Side-chain edits in a minibinder against a lipocalin-like protein

The starting design is a 77-residue helical minibinder that rests its second helix, fourth helix and C-terminal tail against a lipocalin-like domain-containing protein from Flammeovirgaceae. All structures and binding effects described here are computed predictions, not measurements.

Target: MKNFIATISLLVFIYFLNGCNPQGKSGDENVQVASMSEGKDLQHVAGTWKLTKYKYGTDSIYSDWPDDLMTKIKLITDSHFTWVSYDNKNVIGSGGGTYAFDGANYTEHIHFFEDEEVDLTGTSASFQIRFDGNTLYQSGYTKEYELDPESLEYVLKDSTWLEEIWERI

Starting design: MTKEEKIEAVRERLEKEIAETDDKRDKKFLESAKDVFIFKLEEADEDITQEEVDNIAGPESPEFQLFYELYPQHRFR

Here is the predicted structure of the unmutated complex.
């Protein structure tokens, strides 16, 4: 299988695109509980979310997430998140922790991660998100890290833009 | 060939590829692909043709290639 021989790189997402500008509220605090905008409970990040569409890299249109091959859900409470990826037989991956959300910038602080070969605990992942009713739009860069066999440290290899659409279920 | 014999041929191909693969991440991918695509074949009609098997679980099948492309995104976030 020639396409598979290429090393599958570890993906660790670090979000830098909006570090200076799009804030829904002022302040420099790390807020564990999301502040809600006036008027709609559907405008906050808490909920059970299912990944339904994606656009990776330079793709110009969204593709449907292939539920018959793989499913991903994310549960977000007032203070914690967890996600699980699974197929028709097995859990493929899972992780979770706490998060910060300021109305636009969503940062996950990873406390546990169920991959025997890669441990992402103690890292963070940041995304820009927005809502349209029961739909959540998420965007940001994924950063690929690979283990350097000489230093035994993960080094940044590449980064890829992602856009995802999640639906509240 | 029966549906069962066609499925067993796919399983043997993937198991051989798993056995010949040294990278642990690549092995994990192939094990997951085997489970998913064998299940899809098991749901197919008893009169499934070889062309249909190849379109579902062949190495060049669009769904197999899609699974390969998306697996890292599915596994790590």
């Amino acid at each position: 299988m020639k396409n598979f021989i290429a090393t599958i790189s570890l993906l660790v997402f670090i979000y830098f695109l909006n570090g200076c500008n799009p804030q829904g509220k002022s302040g420099d605090e790390n807020v564990q509980v999301a502040s809600m905008s006036e008027g709609k409970d559907l405008q906050h990040v808490a909920g059970t979310w299912k990944l339904t569409k994606y656009k990776y890299g330079t793709d110009s249109i969204y593709s449907d997430w292939p539920d018959d091959l793989m499913t991903k859900i994310k549960l977000i409470t007032d203070s914690h998140f967890t996600w699980v990826s699974y197929d028709n037989k097995n859990v493929i991956g899972s992780g979770g922790g706490t998060y910060a959300f300021d109305g636009a910038n969503y940062t996950e602080h990873i406390h546990f991660f169920e991959d025997e070969e890669v441990d992402l605990t103690g890292t963070s992942a940041s995304f820009q998100i927005r809502f349209d009713g029961n739909t959540l739009y998420q965007s940001g860069y994924t950063k690929e890290y690979e283990l350097d066999p000489e230093s035994l440290e993960y080094v940044l290899k590449d980064s890829t833009w992602l856009e995802e659409i999640w639906e509240r279920i | 060939m029966t549906k069962e014999e066609k499925i067993e041929a796919v399983r043997e191909r993937l198991e051989k590829e798993i056995a010949e693969t040294d990278d642990k991440r690549d092995k994990k991918f192939l094990e997951s692909a085997k489970d998913v695509f064998i299940f899809k074949l098991e749901e197919a009609d008893e009169d499934i043709t070889q062309e249909e098997v190849d379109n579902i679980a062949g190495p060049e099948s669009p769904e197999f290639q899609l699974f390969y492309e998306l697996y890292p995104q599915h596994r790590f976030r």

The binder's second helix meets the target loops around Leu69 and Asp87. Its fourth helix lies against target Trp65, Met70 and Ile92, and its tail reaches target Phe113 and Glu164. Each mutant is made from the parent sequence, meaning the best design so far, and compared with it. All edits are in the binder.

Changing arginine 77 to tryptophan is predicted to be severely damaging. In the parent, this terminal arginine forms a salt bridge with target Glu164, lies against Leu162 and hydrogen-bonds through its backbone to Lys72. The mutant cannot be placed reliably. Losing the charge pair probably matters more than relieving any repulsion from target Lys72.

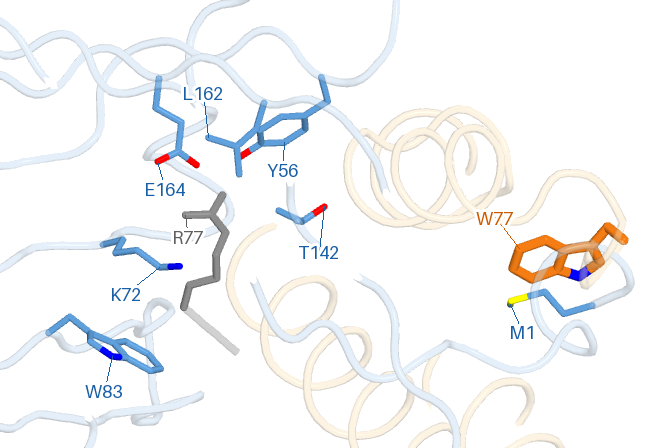
Arginine 77 to tryptophan near target Lys72, Leu162 and Glu164, with the old side chain gray, the new one orange and target residues blue. In every panel, a dashed line is a polar contact in that particular model; the description keeps to bonds found in a majority of the models.

With lysine 28 to arginine, glutamine 73 to methionine and phenylalanine 76 to tyrosine, predicted binding is greatly improved. Lys28, in the second helix, has no steady partner, whereas arginine pairs with target Glu114 and Asp115. Met73, in the fourth helix, keeps the contacts with target Tyr56 and Lys72 but leaves Leu11. In the tail, Tyr76 stays against target Phe113 and trades Leu10 and Val118 for Tyr15. No single edit can be credited, and all three enter the parent sequence.

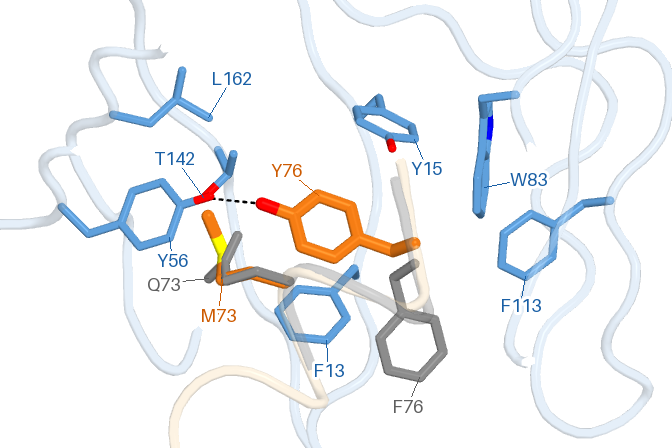
Phenylalanine 76 to tyrosine and glutamine 73 to methionine, near target Tyr15, Tyr56 and Phe113.

The mutant combining glutamate 17 to arginine, arginine 25 to leucine and tyrosine 76 to arginine scores far below the parent. No dependable pose emerges. Glu17, in the first helix, only grazes the target, but the other edits remove a salt bridge to target Glu117 and the ring facing Phe113. Either loss could contribute.

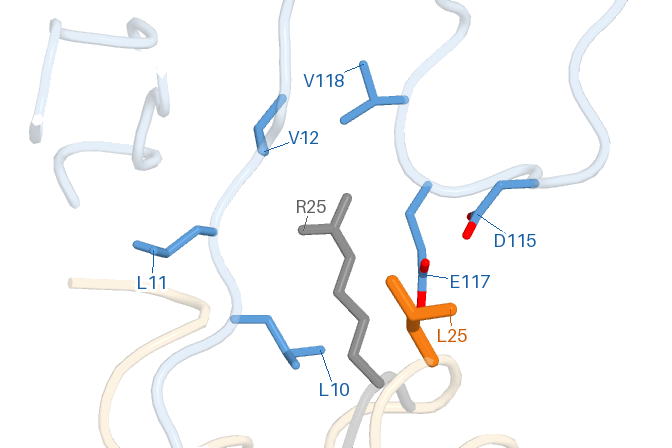
Arginine 25 to leucine near target Asp115, Glu117 and Val118.

Leucine 30 to phenylalanine, aspartate 35 to glutamate and leucine 70 to isoleucine together make the modelled interaction much weaker, and its geometry is uncertain. In the parent's second helix, Leu30 touches target Ile5 and Asp35 hydrogen-bonds to target Asn90. Binder Leu70 nestles among target Tyr54, Tyr56, Trp65, Pro66 and Met70. Such a snug site may resist a differently branched side chain, though that edit is not isolated.

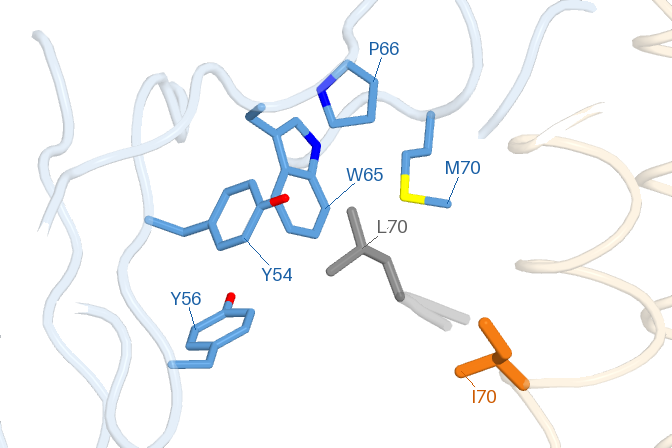
Leucine 70 to isoleucine near target Tyr54, Tyr56, Trp65, Pro66 and Met70.

With tyrosine 71 to tryptophan, in the fourth helix, the design is predicted to bind more weakly. Both rings lie against target Ile92, but binder Arg28 loses its salt bridge to Asp115, and new contacts with target Tyr145 and Tyr154 do not compensate. The larger ring may fit less well.

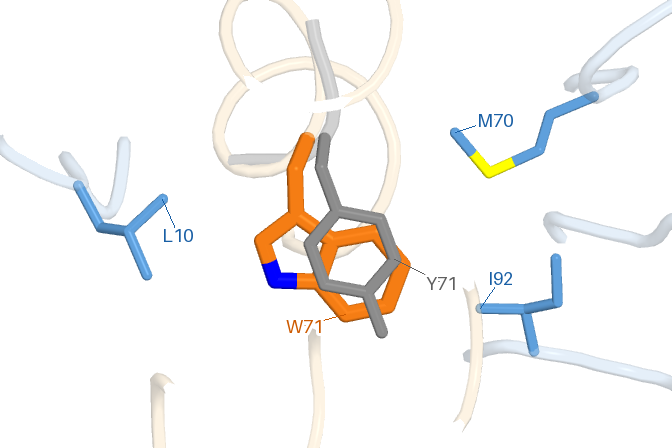
Tyrosine 71 to tryptophan near target Met70 and Ile92.

Glutamate 20 to isoleucine leaves predicted binding essentially unchanged. In the first helix, the glutamate only brushes target Lys2 and the isoleucine finds no lasting partner, as suits a peripheral position. The parent sequence stays the same.

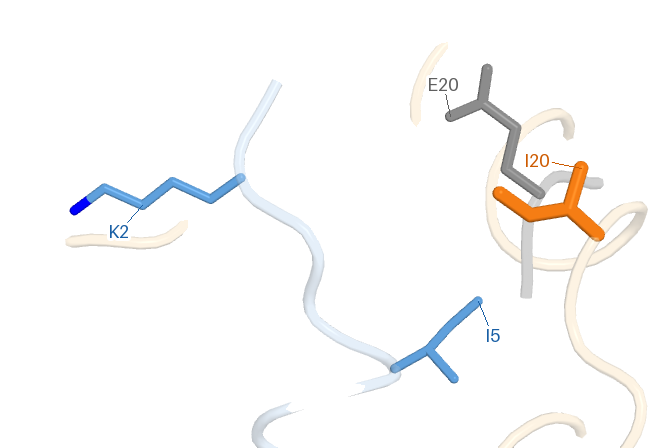
Glutamate 20 to isoleucine near target Lys2 and Ile5.

Aspartate 22 to glutamate with glutamate 63 to serine is predicted to be advantageous. Loop position 22 has no steady target contact in either form. In the fourth helix, Glu63 sits close to the like charge of target Asp68, and serine removes that pairing while still touching Leu69. Reduced repulsion is a plausible cause, although the edits are not separated. Both are carried forward.

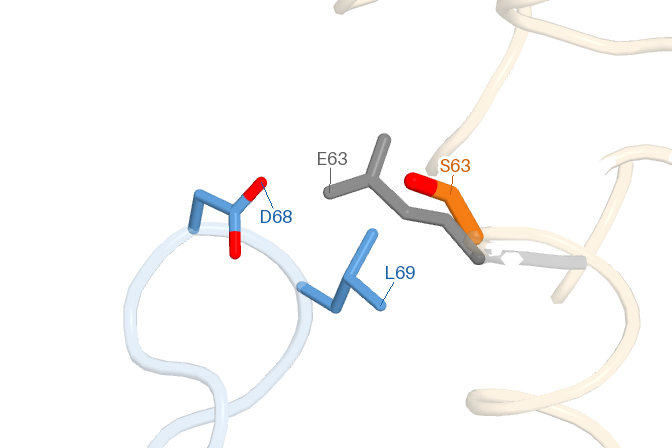
Glutamate 63 to serine near target Asp68 and Leu69.

For tyrosine 76 to lysine, predicted binding is sharply reduced. The tyrosine rests against target Phe113, whereas lysine only skims Trp83 and Asp115. The binder shifts, and its Leu70 loses target Met70. Together with the earlier arginine mutant, this suggests that position 76 needs a ring more than a positive charge.

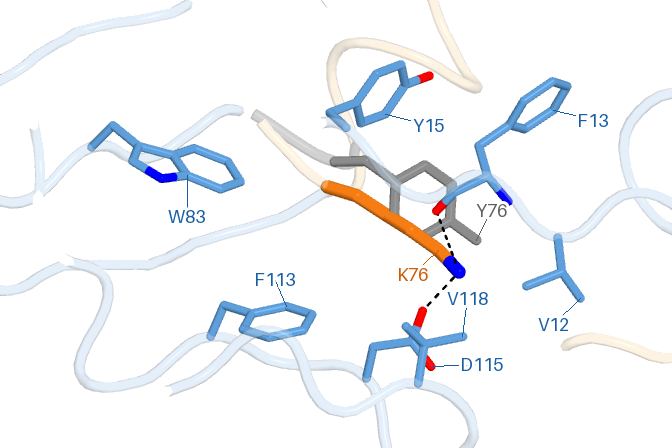
Tyrosine 76 to lysine near target Trp83, Phe113 and Asp115.

On changing proline 72 to valine, the modelled interaction gets stronger. The proline scarcely reaches target Leu11 and the valine has no steady contact, so the effect appears indirect. The pose shifts, giving binder Arg28 a salt bridge to target Glu114 and a hydrogen bond to the Val91 backbone, while binder Ser32 bonds to Asp87. Proline lacks the backbone amide hydrogen used in helices, so replacing it may let the fourth helix settle differently. This mutant becomes the parent sequence.

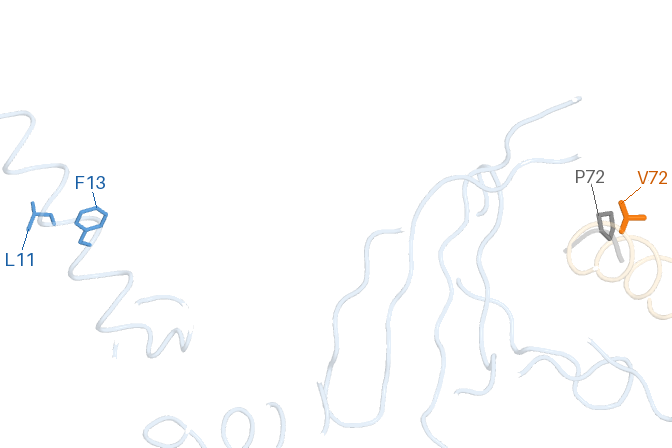
Proline 72 to valine near target Leu11 and Phe13.

Combining aspartate 35 to glutamate, phenylalanine 67 to leucine and arginine 75 to lysine is predicted to be highly damaging. Glu35 forms a salt bridge with target Lys89 but gives up hydrogen bonds to Asn88 and Asn90. In the fourth helix, Phe67 spans target Leu69, Met70 and Ile92, while leucine reaches only Leu69. In the tail, Arg75 lies against target Ile92, whereas lysine bonds to that residue's backbone and pairs with Glu114 and Asp115. The added salt bridges evidently do not offset the losses.

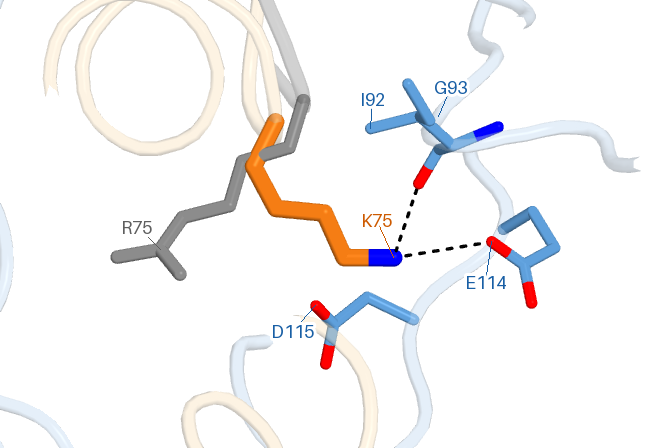
Arginine 75 to lysine near target Ile92, Glu114 and Asp115.

Phenylalanine 67 to lysine is predicted to be tolerated, with no clear gain. The lysine loses target Met70 and Ile92 but stays against Leu69 and hydrogen-bonds to its backbone. Binder Arg28 and Ser32 now touch target Ile92, which may make up for the missing ring. The parent keeps Phe67.

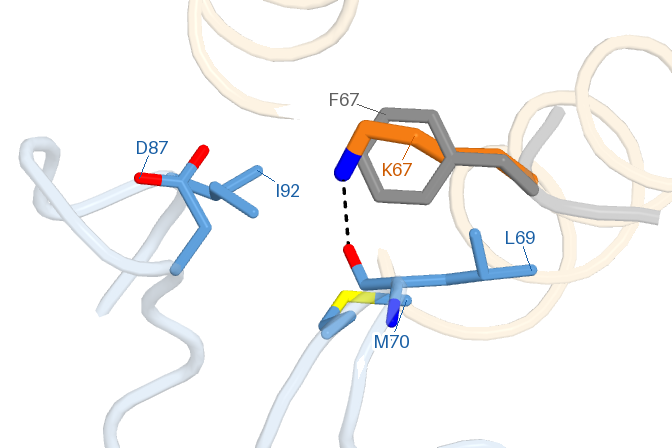
Phenylalanine 67 to lysine near target Leu69, Met70 and Ile92.

Tyrosine 71 to isoleucine scores far below the parent, and the model finds no convincing placement for it. Since tryptophan also fares worse, the surface at target Ile92 appears to favor tyrosine's size and shape over hydrophobicity alone.

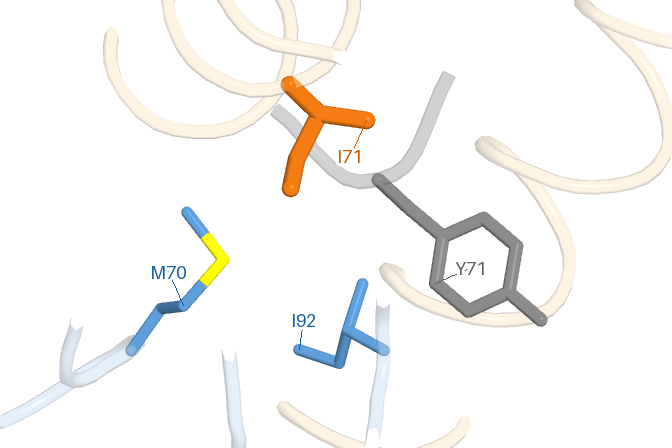
Tyrosine 71 to isoleucine near target Met70 and Ile92.

A mutant carrying aspartate 35 to alanine, phenylalanine 67 to histidine and arginine 75 to isoleucine is predicted to bind far more weakly. Ala35 cannot make the side-chain hydrogen bond to target Asn90. His67 keeps target Leu69 but loses Met70 and Ile92, and Ile75 makes only glancing contact where arginine lay against Ile92. The blame cannot be divided among them.

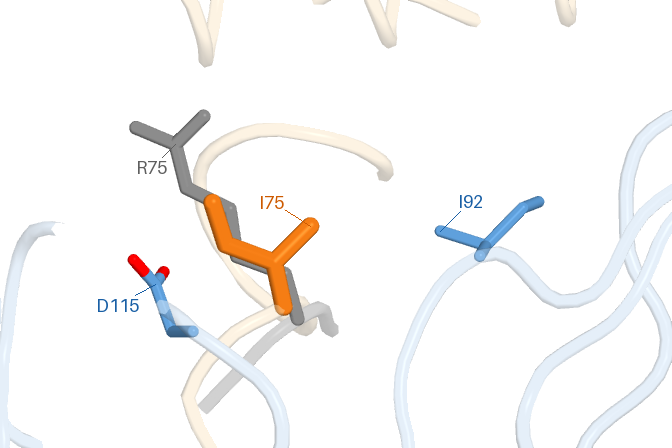
Arginine 75 to isoleucine near target Ile92 and Asp115.

Arginine 25 to alanine with tyrosine 71 to alanine greatly reduces predicted binding. The short side chains no longer reach target Glu117 and Ile92, respectively, and binder His74 loses its backbone hydrogen bond to target Ser85. The other results at position 71 make the missing tyrosine a likely contributor.

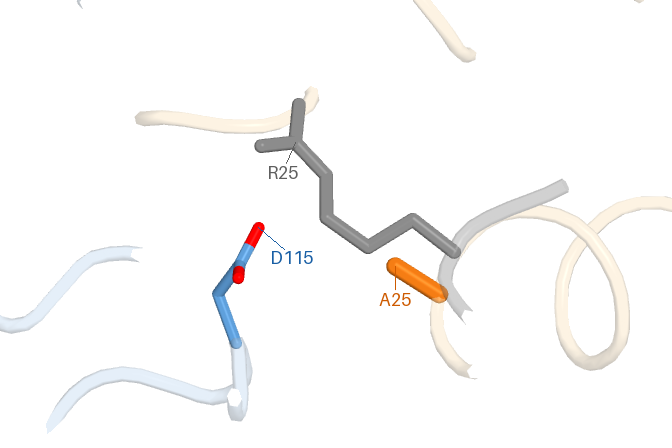
Arginine 25 to alanine near target Asp115.

With phenylalanine 67 to tryptophan, the modelled interaction gets much weaker. The new ring still touches target Leu69, Met70 and Ile92, so its own contacts do not explain the result. Elsewhere, binder Leu70 loses target Met70, and hydrogen bonds to target Asn88 and Val91 disappear, suggesting that the extra bulk unsettles the surrounding fit.

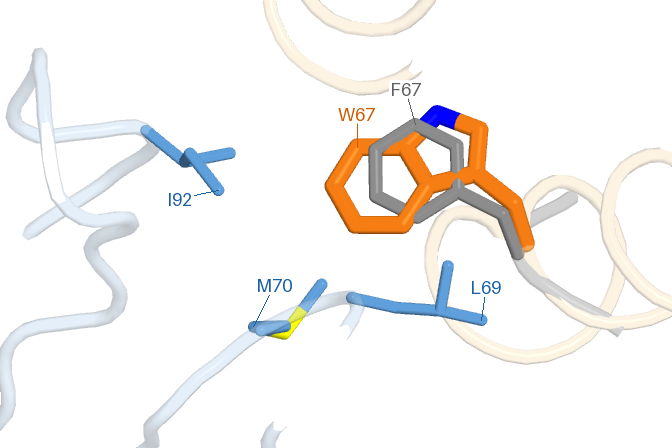
Phenylalanine 67 to tryptophan near target Leu69, Met70 and Ile92.

Phenylalanine 67 to leucine, this time alone, also scores far below the parent. Leucine keeps target Leu69 and Met70 but not Ile92, and binder Leu70 again loses Met70. This edit could account for much of the drop in the earlier triple mutant that contains it. Lysine also gives up target Ile92 yet is tolerated, perhaps because it adds a hydrogen bond and leaves binder Leu70 seated.

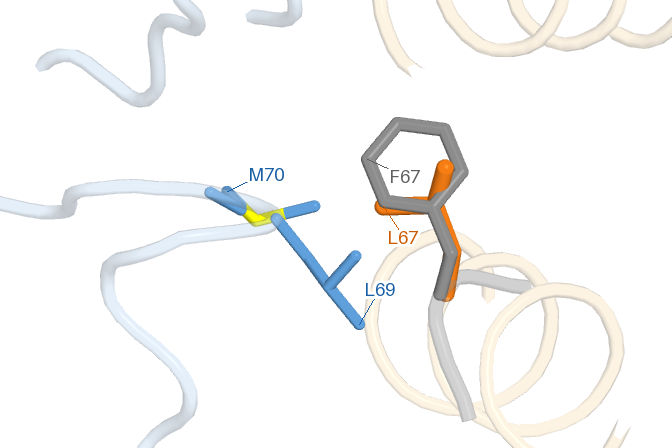
Phenylalanine 67 to leucine near target Leu69 and Met70.

Returning arginine 28 to lysine leaves predicted binding about the same. Lysine keeps the salt bridge to target Glu114 and drops the hydrogen bond to the Val91 backbone, so either positive side chain seems adequate in this background. The parent retains arginine.

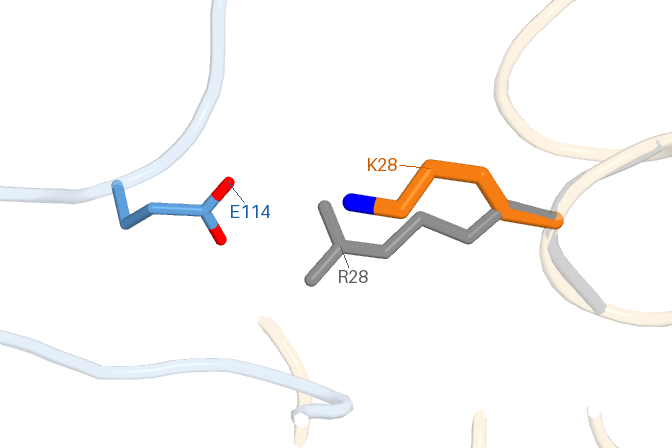
Arginine 28 to lysine near target Glu114.

The best design overall is the parent established by proline 72 to valine. It carries Glu22, Arg28, Ser63, Val72, Met73 and Tyr76, has a confidently modelled interface, and is predicted to bind far more tightly than the starting design.

Final design: MTKEEKIEAVRERLEKEIAETEDKRDKRFLESAKDVFIFKLEEADEDITQEEVDNIAGPESPSFQLFYELYVMHRYR

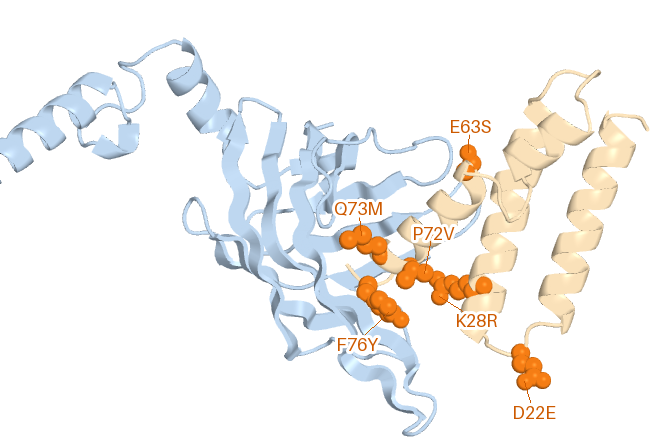
The final complex, with the target pale blue, the binder pale orange and side chains that differ from the start as orange spheres.

Against this target, the predictions favor a closely fitted, largely nonpolar core on the binder's fourth helix and tail. Binder Tyr71 covers target Ile92, Phe67 spans Leu69, Met70 and Ile92, and a ring at position 76 faces Phe113. Lysine is the only tolerated replacement tried at 67. Binder Leu70 and His74 sit by target Trp65 and Met73 by Tyr56, though none is tested alone. Around this core, the models favor Arg77 opposite target Glu164 and arginine or lysine at 28 opposite Glu114. They also favor valine over proline at 72 and, less certainly, a neutral residue at 63 and retention of Arg25, Asp35 and Arg75. The edits they disfavor are tryptophan at 67, 71 or 77, leucine at 67, isoleucine at 71, and a positive side chain in place of the ring at 76.